# Mutating a minibinder against a GyrI-like protein

The target is a GyrI-like domain-containing protein from Methanobrevibacter.

Target sequence: MDMEIKEKIIPENLVALLEYSGDGLNNTLFELFEWAKESKVKIQGAPFSVFKNFNSEKEVHYCGVSIRGDDLKVPDCISIKSFSKHLVLSSIHVGSHDSAYKTYDEIVEYAGENNYTVLDTSYLVFFNNPLYTDKDHLISDVQVNVLKD

Starting binder: MLKEIIKIKEEINDLFDELQEKKKKIDLGIDFWELIDEIDKISNKSKTLKDFFEKLLKFLEKKFKTLGKDKAKLIMDFPSFQKLIKRLKKSSK

The predicted pose of the binder on its target:
């Protein structure tokens, strides 16, 4: 399915991040949601993954949720960060996250053709829950951080 | 139909982004994934796109009534919510 590439401005947000590797995404999402429940932290919007150099063979990734709260009890494994307002090129990926690199590559090609500078940070925003969705039915927003030339 | 459902989900994500951007302490009583699940349930019960939009509009109106008038009025002024409602009303006719 060919999905449109769009420019989006992502607002600043407070995020909780937890490191994972390999097939660890689902366990990490579960841990983040359990932490939020126990800590009475409100999760805002869709959970996501954050990547440095999306197509890198490095295994370390971060799973994240946007949060609201001031007085946070944070275990050592969870990092609280403030993401600044940023510009992305965005396209919807339908199917397994293993094939999301194809959508990423299309966005990078579009960026080169349309006077954007591609930055090294990208995101996979989970529109449906990977814990309960068959891989072929996953819907994700692939977001590539860019500067407009 | 799938492309239209994906557009609705994108517009829901935009709504949650606007809630975050405006830093409003509004609890919708439903998180993003729960709302997506409800949208999918409505889609599965709908025979046409028009039927889907009509049912979804009814669901959203009922959901916002449970927030109370002050919070509902605030969200109704969000550009992201107005865009979503306009889409649902335009295509349901």
């Amino acid at each position: 399915m060919d999905m449109e590439i769009k420019e989006k401005i992502i607002p600043e947000n407070l995020v909780a991040l937890l490191e994972y590797s390999g097939d660890g995404l689902n366990n990490t999402l579960f841990e983040l949601f359990e932490w939020a429940k126990e800590s009475k932290v409100k999760i805002q919007g869709a959970p996501f993954s954050v990547f440095k150099n999306f197509n890198s063979e490095k295994e370390v990734h971060y799973c994240g949720v946007s949060i609201r709260g001031d007085d946070l009890k944070v275990p050592d494994c969870i990092s609280i960060k403030s993401f600044s307002k940023h510009l992305v090129l965005s396209s919807i990926h339908v199917g397994s996250h293993d094939s999301a690199y194809k959508t990423y590559d299309e966005i990078v090609e579009y960026a080169g053709e349309n006077n954007y500078t591609v930055l090294d940070t990208s995101y996979l925003v989970f529109f449906n829950n990977p814990l309960y969705t068959d891989k072929d039915h996953l819907i994700s927003d692939v977001q590539v951080n860019v500067l407009k030339d | 139909m799938l492309k239209e459902i994906i557009k609705i989900k994108e517009e829901i994500n935009d709504l949650f982004d606007e809630l975050q951007e405006k830093k409003k302490k509004i609890d919708l009583g439903i998180d993003f994934w729960e709302l997506i699940d409800e949208i999918d349930k409505i889609s599965n019960k709908s025979k046409t796109l028009k039927d889907f939009f009509e049912k979804l509009l009814k669901f959203l109106e009922k959901k916002f009534k449970t927030l109370g008038k002050d919070k509902a009025k605030l969200i109704m002024d969000f550009p992201s919510f107005q865009k979503l409602i306009k889409r649902l009303k335009k295509s349901s006719k």

All structures and effects here come from comparing computer predictions, not from measurements.

## The second helix

W33Y+I36L changes binder Trp33, which packs against target Leu29, Phe33, Pro47, Phe126 and Asn128 to Pro130, and Ile36, which grazes target Phe127 and Asn128. Relative to the starting sequence, predicted binding deteriorates sharply. Leu36 meets target Phe127, and Tyr33 adds backbone hydrogen bonds but loses target Leu29 and Pro130. Its smaller ring probably underfills the site.

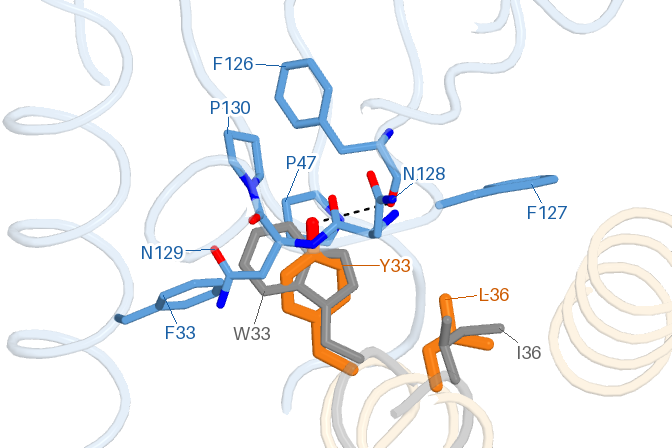
W33Y+I36L near target Phe33, Pro47 and Phe126 to Pro130, with old side chains gray, new ones orange and target residues blue. Only one of the repeated predictions is pictured each time, with dashes for its possible hydrogen bonds; the discussion ignores those that don't recur across predictions.

K25D+F32D replaces binder Lys25, which brushes target Arg68, and Phe32, which rests on target Gly45, Ala46 and Phe127. Computed affinity moves far downward. Asp25 gains salt bridges to target Lys42 and Arg68, but Asp32 retains only target Gly45. A carboxylate is likely a poor substitute for a ring on this nonpolar surface.

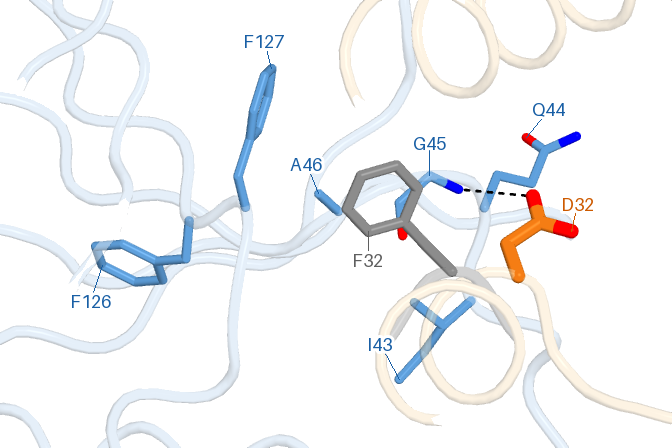
F32D beside target Gly45, Ala46 and Phe127.

K3N+D14N+F32L+I36L revisits binder Phe32 and Ile36, along with Lys3, which lies against target Met1, and Asp14, which skims target Lys8. This mutant is expected to bind much less tightly than the parent sequence. Neither new asparagine holds a contact, Leu36 remains peripheral, and Leu32 reaches only target Gly45, suggesting that hydrophobicity alone is insufficient there.

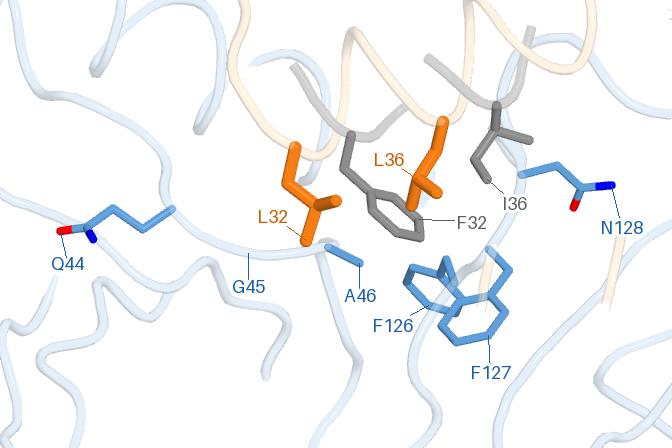
F32L+I36L near target Gly45, Ala46 and Phe127.

## Across both helices

K9Y+E10F+D17W+W33H changes binder Trp33 and part of the first helix: Lys9 on target Phe127, Glu10 salt-bridged to target Lys6, and Asp17 on target Pro11. Modelled binding deteriorates. The first-helix aromatics add packing, but the salt bridge goes, and His33 lets go of target Leu29, Phe33 and Pro130. Either loss could outweigh the gains.

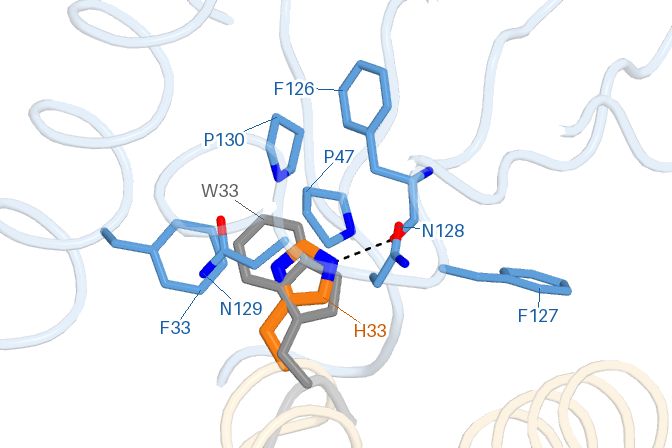
W33H among target Phe33, Pro47, Phe126 and Pro130.

I6L+F16Y+E21F+W33Q alters binder Trp33 plus Ile6 (on target Met3 and Ile92), Phe16 (on target Gly45) and Glu21 (on target Pro11). Predicted affinity drops steeply. The complex cannot be modelled reliably, so contacts offer no explanation, although losing the indole is a reasonable suspect.

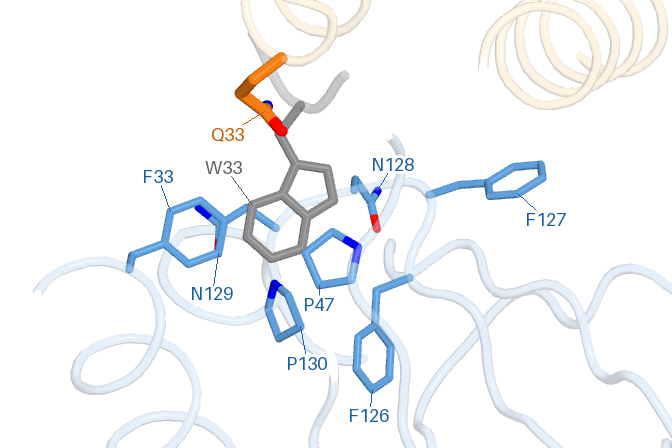
W33Q, overlaid on the earlier design's pose, near target Phe33, Pro47 and Phe126.

## The first helix and its following loop

D17Y+I26L swaps binder Asp17, against target Pro11, and loop residue Ile26, in faint contact with target Arg68. The pair is predicted to bind more tightly and becomes the parent sequence. Tyr17 covers target Ile10 and Pro11 and hydrogen-bonds to target Gln143, while Leu26 forms a backbone hydrogen bond with target Arg68. Tyrosine seems suited to a nonpolar patch with a polar edge, though either mutation could be responsible.

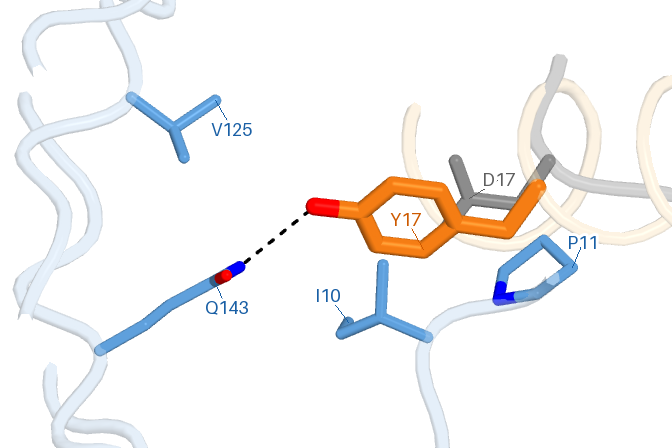
D17Y with target Ile10, Pro11 and Gln143.

K3M+K23R+L26M+F32I changes binder Lys3, loosely touching the target's N-terminus, Lys23, salt-bridged to target Glu12, and Leu26 and Phe32, with the contacts described above. Computed binding deteriorates badly. Met3 packs against target Met1 and Met3, but the salt bridge and position 26's hydrogen bond vanish. Ile32 keeps only target Gly45, again suggesting that an aliphatic group cannot stand in for the ring.

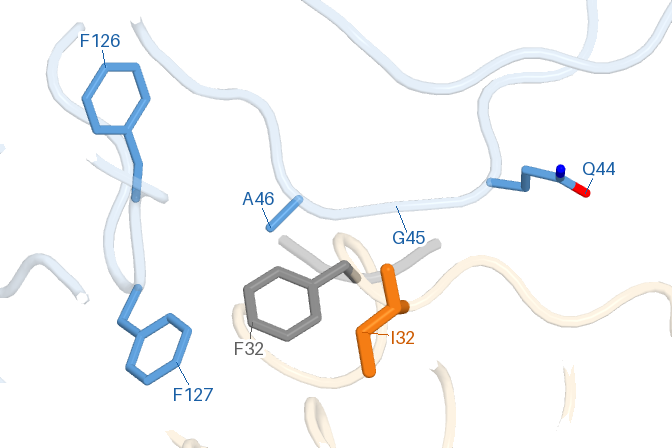
F32I next to target Gly45, Ala46 and Phe127.

K9R+Q20M+K23I+F32H replaces binder Lys9, Lys23 and Phe32, together with Gln20, which hydrogen-bonds to target Asn13 and the Gln44 backbone. Expected affinity moves far downward. Arg9 bonds to the target's Phe127 backbone, Met20 packs on target Pro11, Gln44 and Ser66, and Ile23 gives up the salt bridge. Like the other Phe32 replacements, His32 misses target Phe127, a likely shared cost.

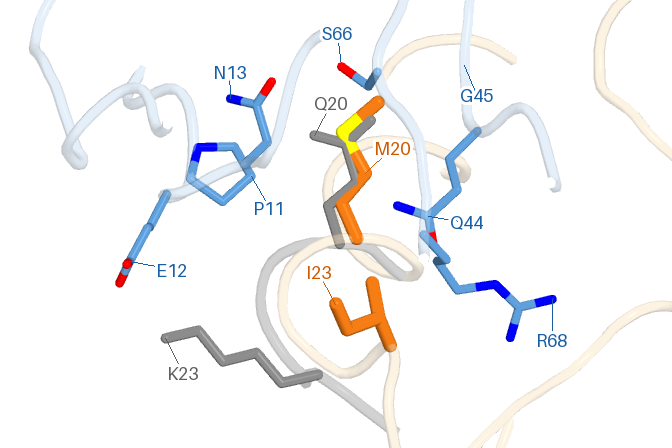
Q20M+K23I near target Pro11, Glu12, Asn13, Gln44 and Ser66.

K7R+N13Q changes binder Lys7, which has no lasting target contact, and Asn13, which sits on target Phe127. The model suggests looser binding than the parent sequence. Arg7 still makes no steady contact, while Gln13 leaves target Phe127 to hydrogen-bond with the target backbone at Gln44 and Ala46. The longer side chain may fit less well.

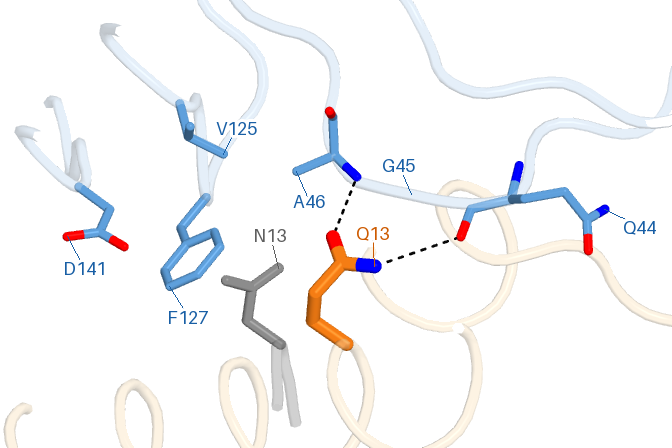
N13Q near target Gln44, Ala46 and Phe127.

K7R+K9L pairs the same arginine with a change at binder Lys9, on target Phe127. Predicted binding persists essentially unchanged, and the parent sequence stays. Leu9 touches target Phe127 and Ile139, so leucine can apparently replace lysine's hydrocarbon stem. K7R looks harmless, which casts suspicion on N13Q in the previous mutant.

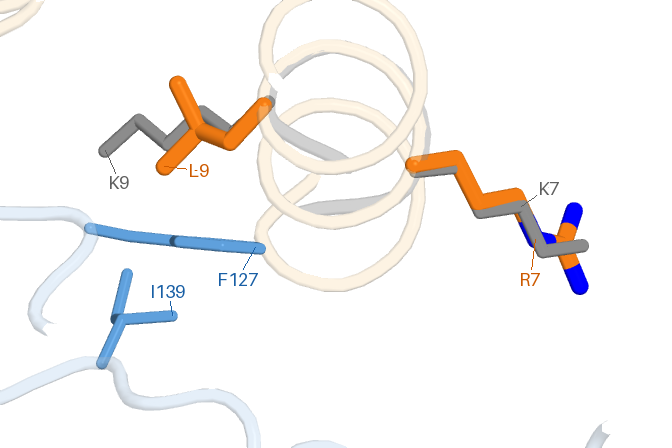
K7R+K9L with target Phe127 and Ile139.

K24E+D27G+I30F+M76N alters binder Lys24, backbone-bonded to target Arg68, Asp27, salt-bridged to target Lys42, and the noncontacting Ile30 and Met76. Modelled affinity moves downward. Glu24 keeps the backbone bond and Phe30 gains one with target Gln44, but Gly27 cannot form the salt bridge. That loss may matter, as may the disappearance of binder Tyr17's and Gln20's hydrogen bonds.

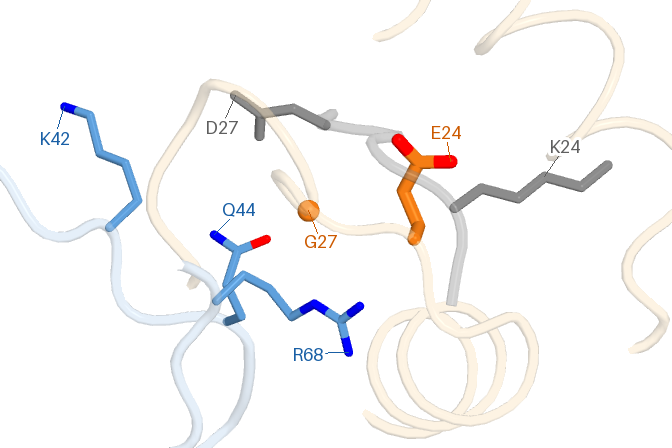
K24E+D27G near target Lys42, Gln44 and Arg68.

K3R+Q20L+E21D+K23G changes binder Lys3 at the target's N-terminus, Gln20 at target Asn13 and Gln44, Glu21 on target Pro11, and Lys23 at target Glu12. This mutant is expected to bind more tightly and takes over as the parent sequence. Leu20 nestles among target Pro11, Asn13, Gln44 and Ser66, Arg3 bonds to the target's Asp2 backbone, and Asp21 stays on target Pro11. These contacts may outweigh the salt bridge that Gly23 loses, though no mutation is isolated.

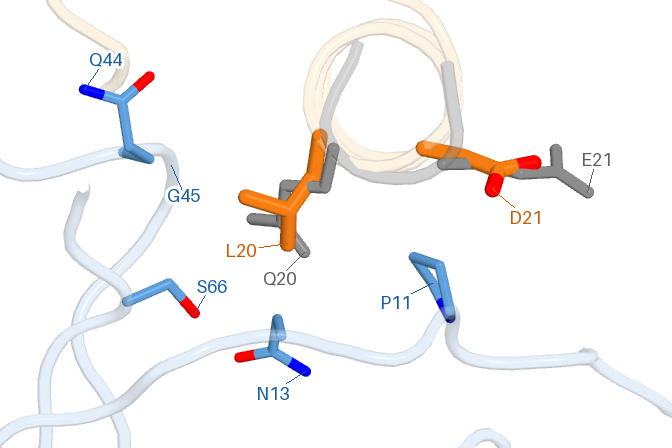
Q20L+E21D among target Pro11, Asn13, Gln44 and Ser66.

## Around target Phe127

N13Q+D27E lengthens binder Asn13, on target Phe127, and Asp27, paired with target Lys42. Computed binding deteriorates. Gln13 keeps its packing and bonds to the target's Ala46 backbone, while Glu27 touches target Lys42 without a salt bridge. Reach appears to matter even when the chemistry is conserved.

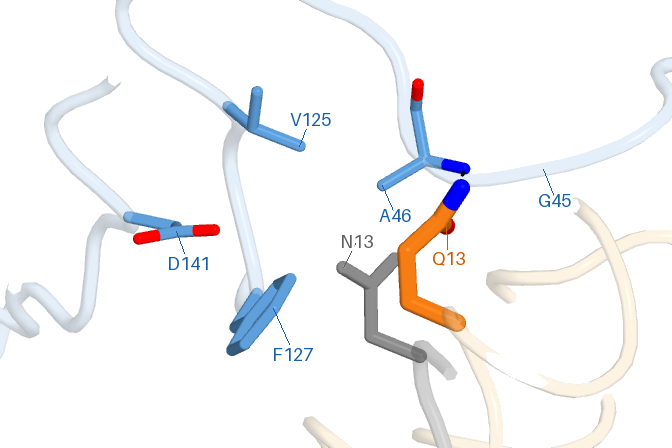
N13Q beside target Ala46 and Phe127.

N13Q+K25V again replaces binder Asn13, now with Lys25, which hardly touches target Arg68. Predicted affinity moves downward. Val25 stays marginal, and Gln13 bonds to target Lys8 and Asp141. In every Gln13 mutant, binder Glu10 loses some packing against the target, so the extra length may disturb this neighbor.

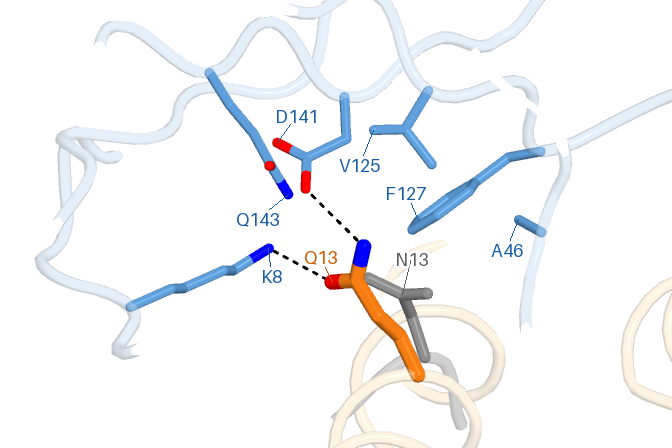
N13Q near target Lys8, Phe127 and Asp141.

K9L+I39V changes binder Lys9, on target Phe127, and Ile39, which has no stable target contact. The mutant is expected to bind about as tightly as the parent sequence, and is not carried forward. Val39 stays off the interface and Leu9 again adds target Ile139, suggesting that position 9 needs no charge.

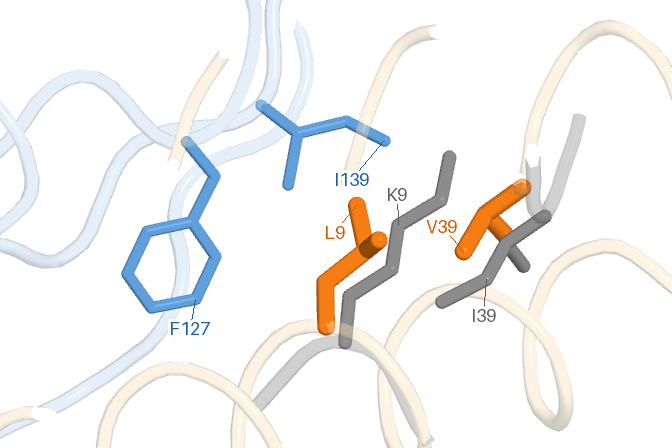
K9L+I39V with target Phe127 and Ile139.

E10Y+L20F+K25D+W33V replaces binder Glu10, now salt-bridged to target Lys6 and Lys8, Leu20 by target Pro11, Lys25 by target Arg68, and the extensively packed Trp33. Modelled binding deteriorates. Tyr10 trades its salt bridges for a hydrogen bond to target Ser90, Phe20 adds target Arg68, and Asp25 remains marginal. Val33 retains only target Phe33 and Pro47 while picking up target Ile43. Lost charge pairing and lost bulk probably both contribute.

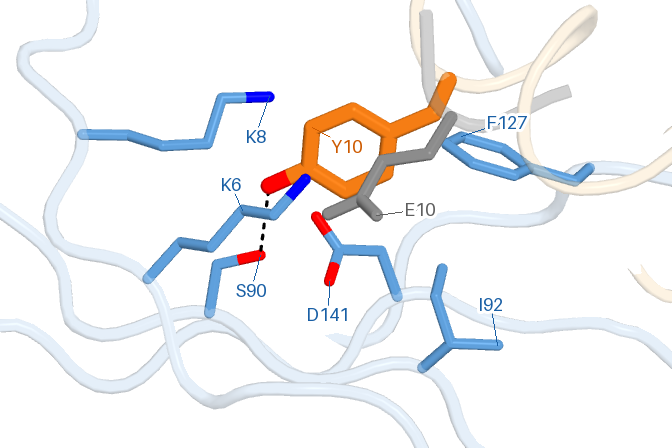
E10Y among target Lys6, Lys8, Ser90 and Ile92.

## What the target wants

The best design carries K3R+D17Y+Q20L+E21D+K23G+I26L. It is predicted to bind far better than the start, with a confidently modelled interface.

Final binder: MLREIIKIKEEINDLFYELLDKGKKLDLGIDFWELIDEIDKISNKSKTLKDFFEKLLKFLEKKFKTLGKDKAKLIMDFPSFQKLIKRLKKSSK

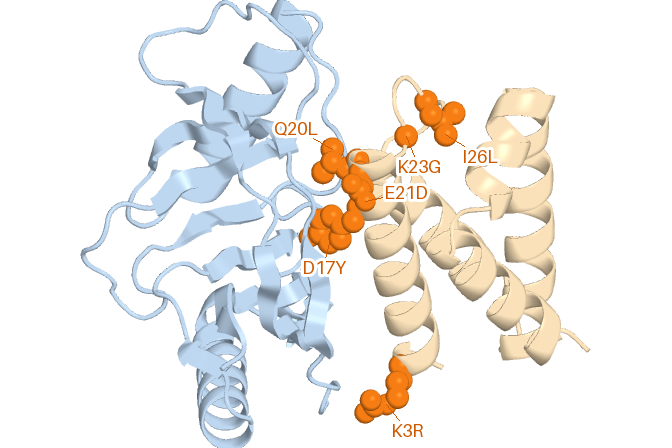
The final complex, with the target pale blue, the binder pale orange and side chains that differ from the start as orange spheres.

The predictions favor large aromatics on the binder's second helix: Phe32 spanning target Gly45, Ala46 and Phe127, and Trp33 reaching from target Leu29 to Pro130. Every mutant replacing either fares worse, although each carries other mutations too.

Along the first helix, they favor acidic Glu10 facing target Lys6 and Lys8, compact Asn13 on target Phe127, and Tyr17 and Leu20 around target Pro11, though these last two arrive with other changes. Position 9 accepts lysine or leucine. In the loop, they favor Asp27 paired with target Lys42 and backbone hydrogen bonds from positions 24 and 26 to target Arg68.

The changes to avoid, on these predictions, are shrinking binder residue 32 or 33, lengthening 13 or 27, and removing the acid at 10 or 27, even when new hydrogen bonds appear in exchange.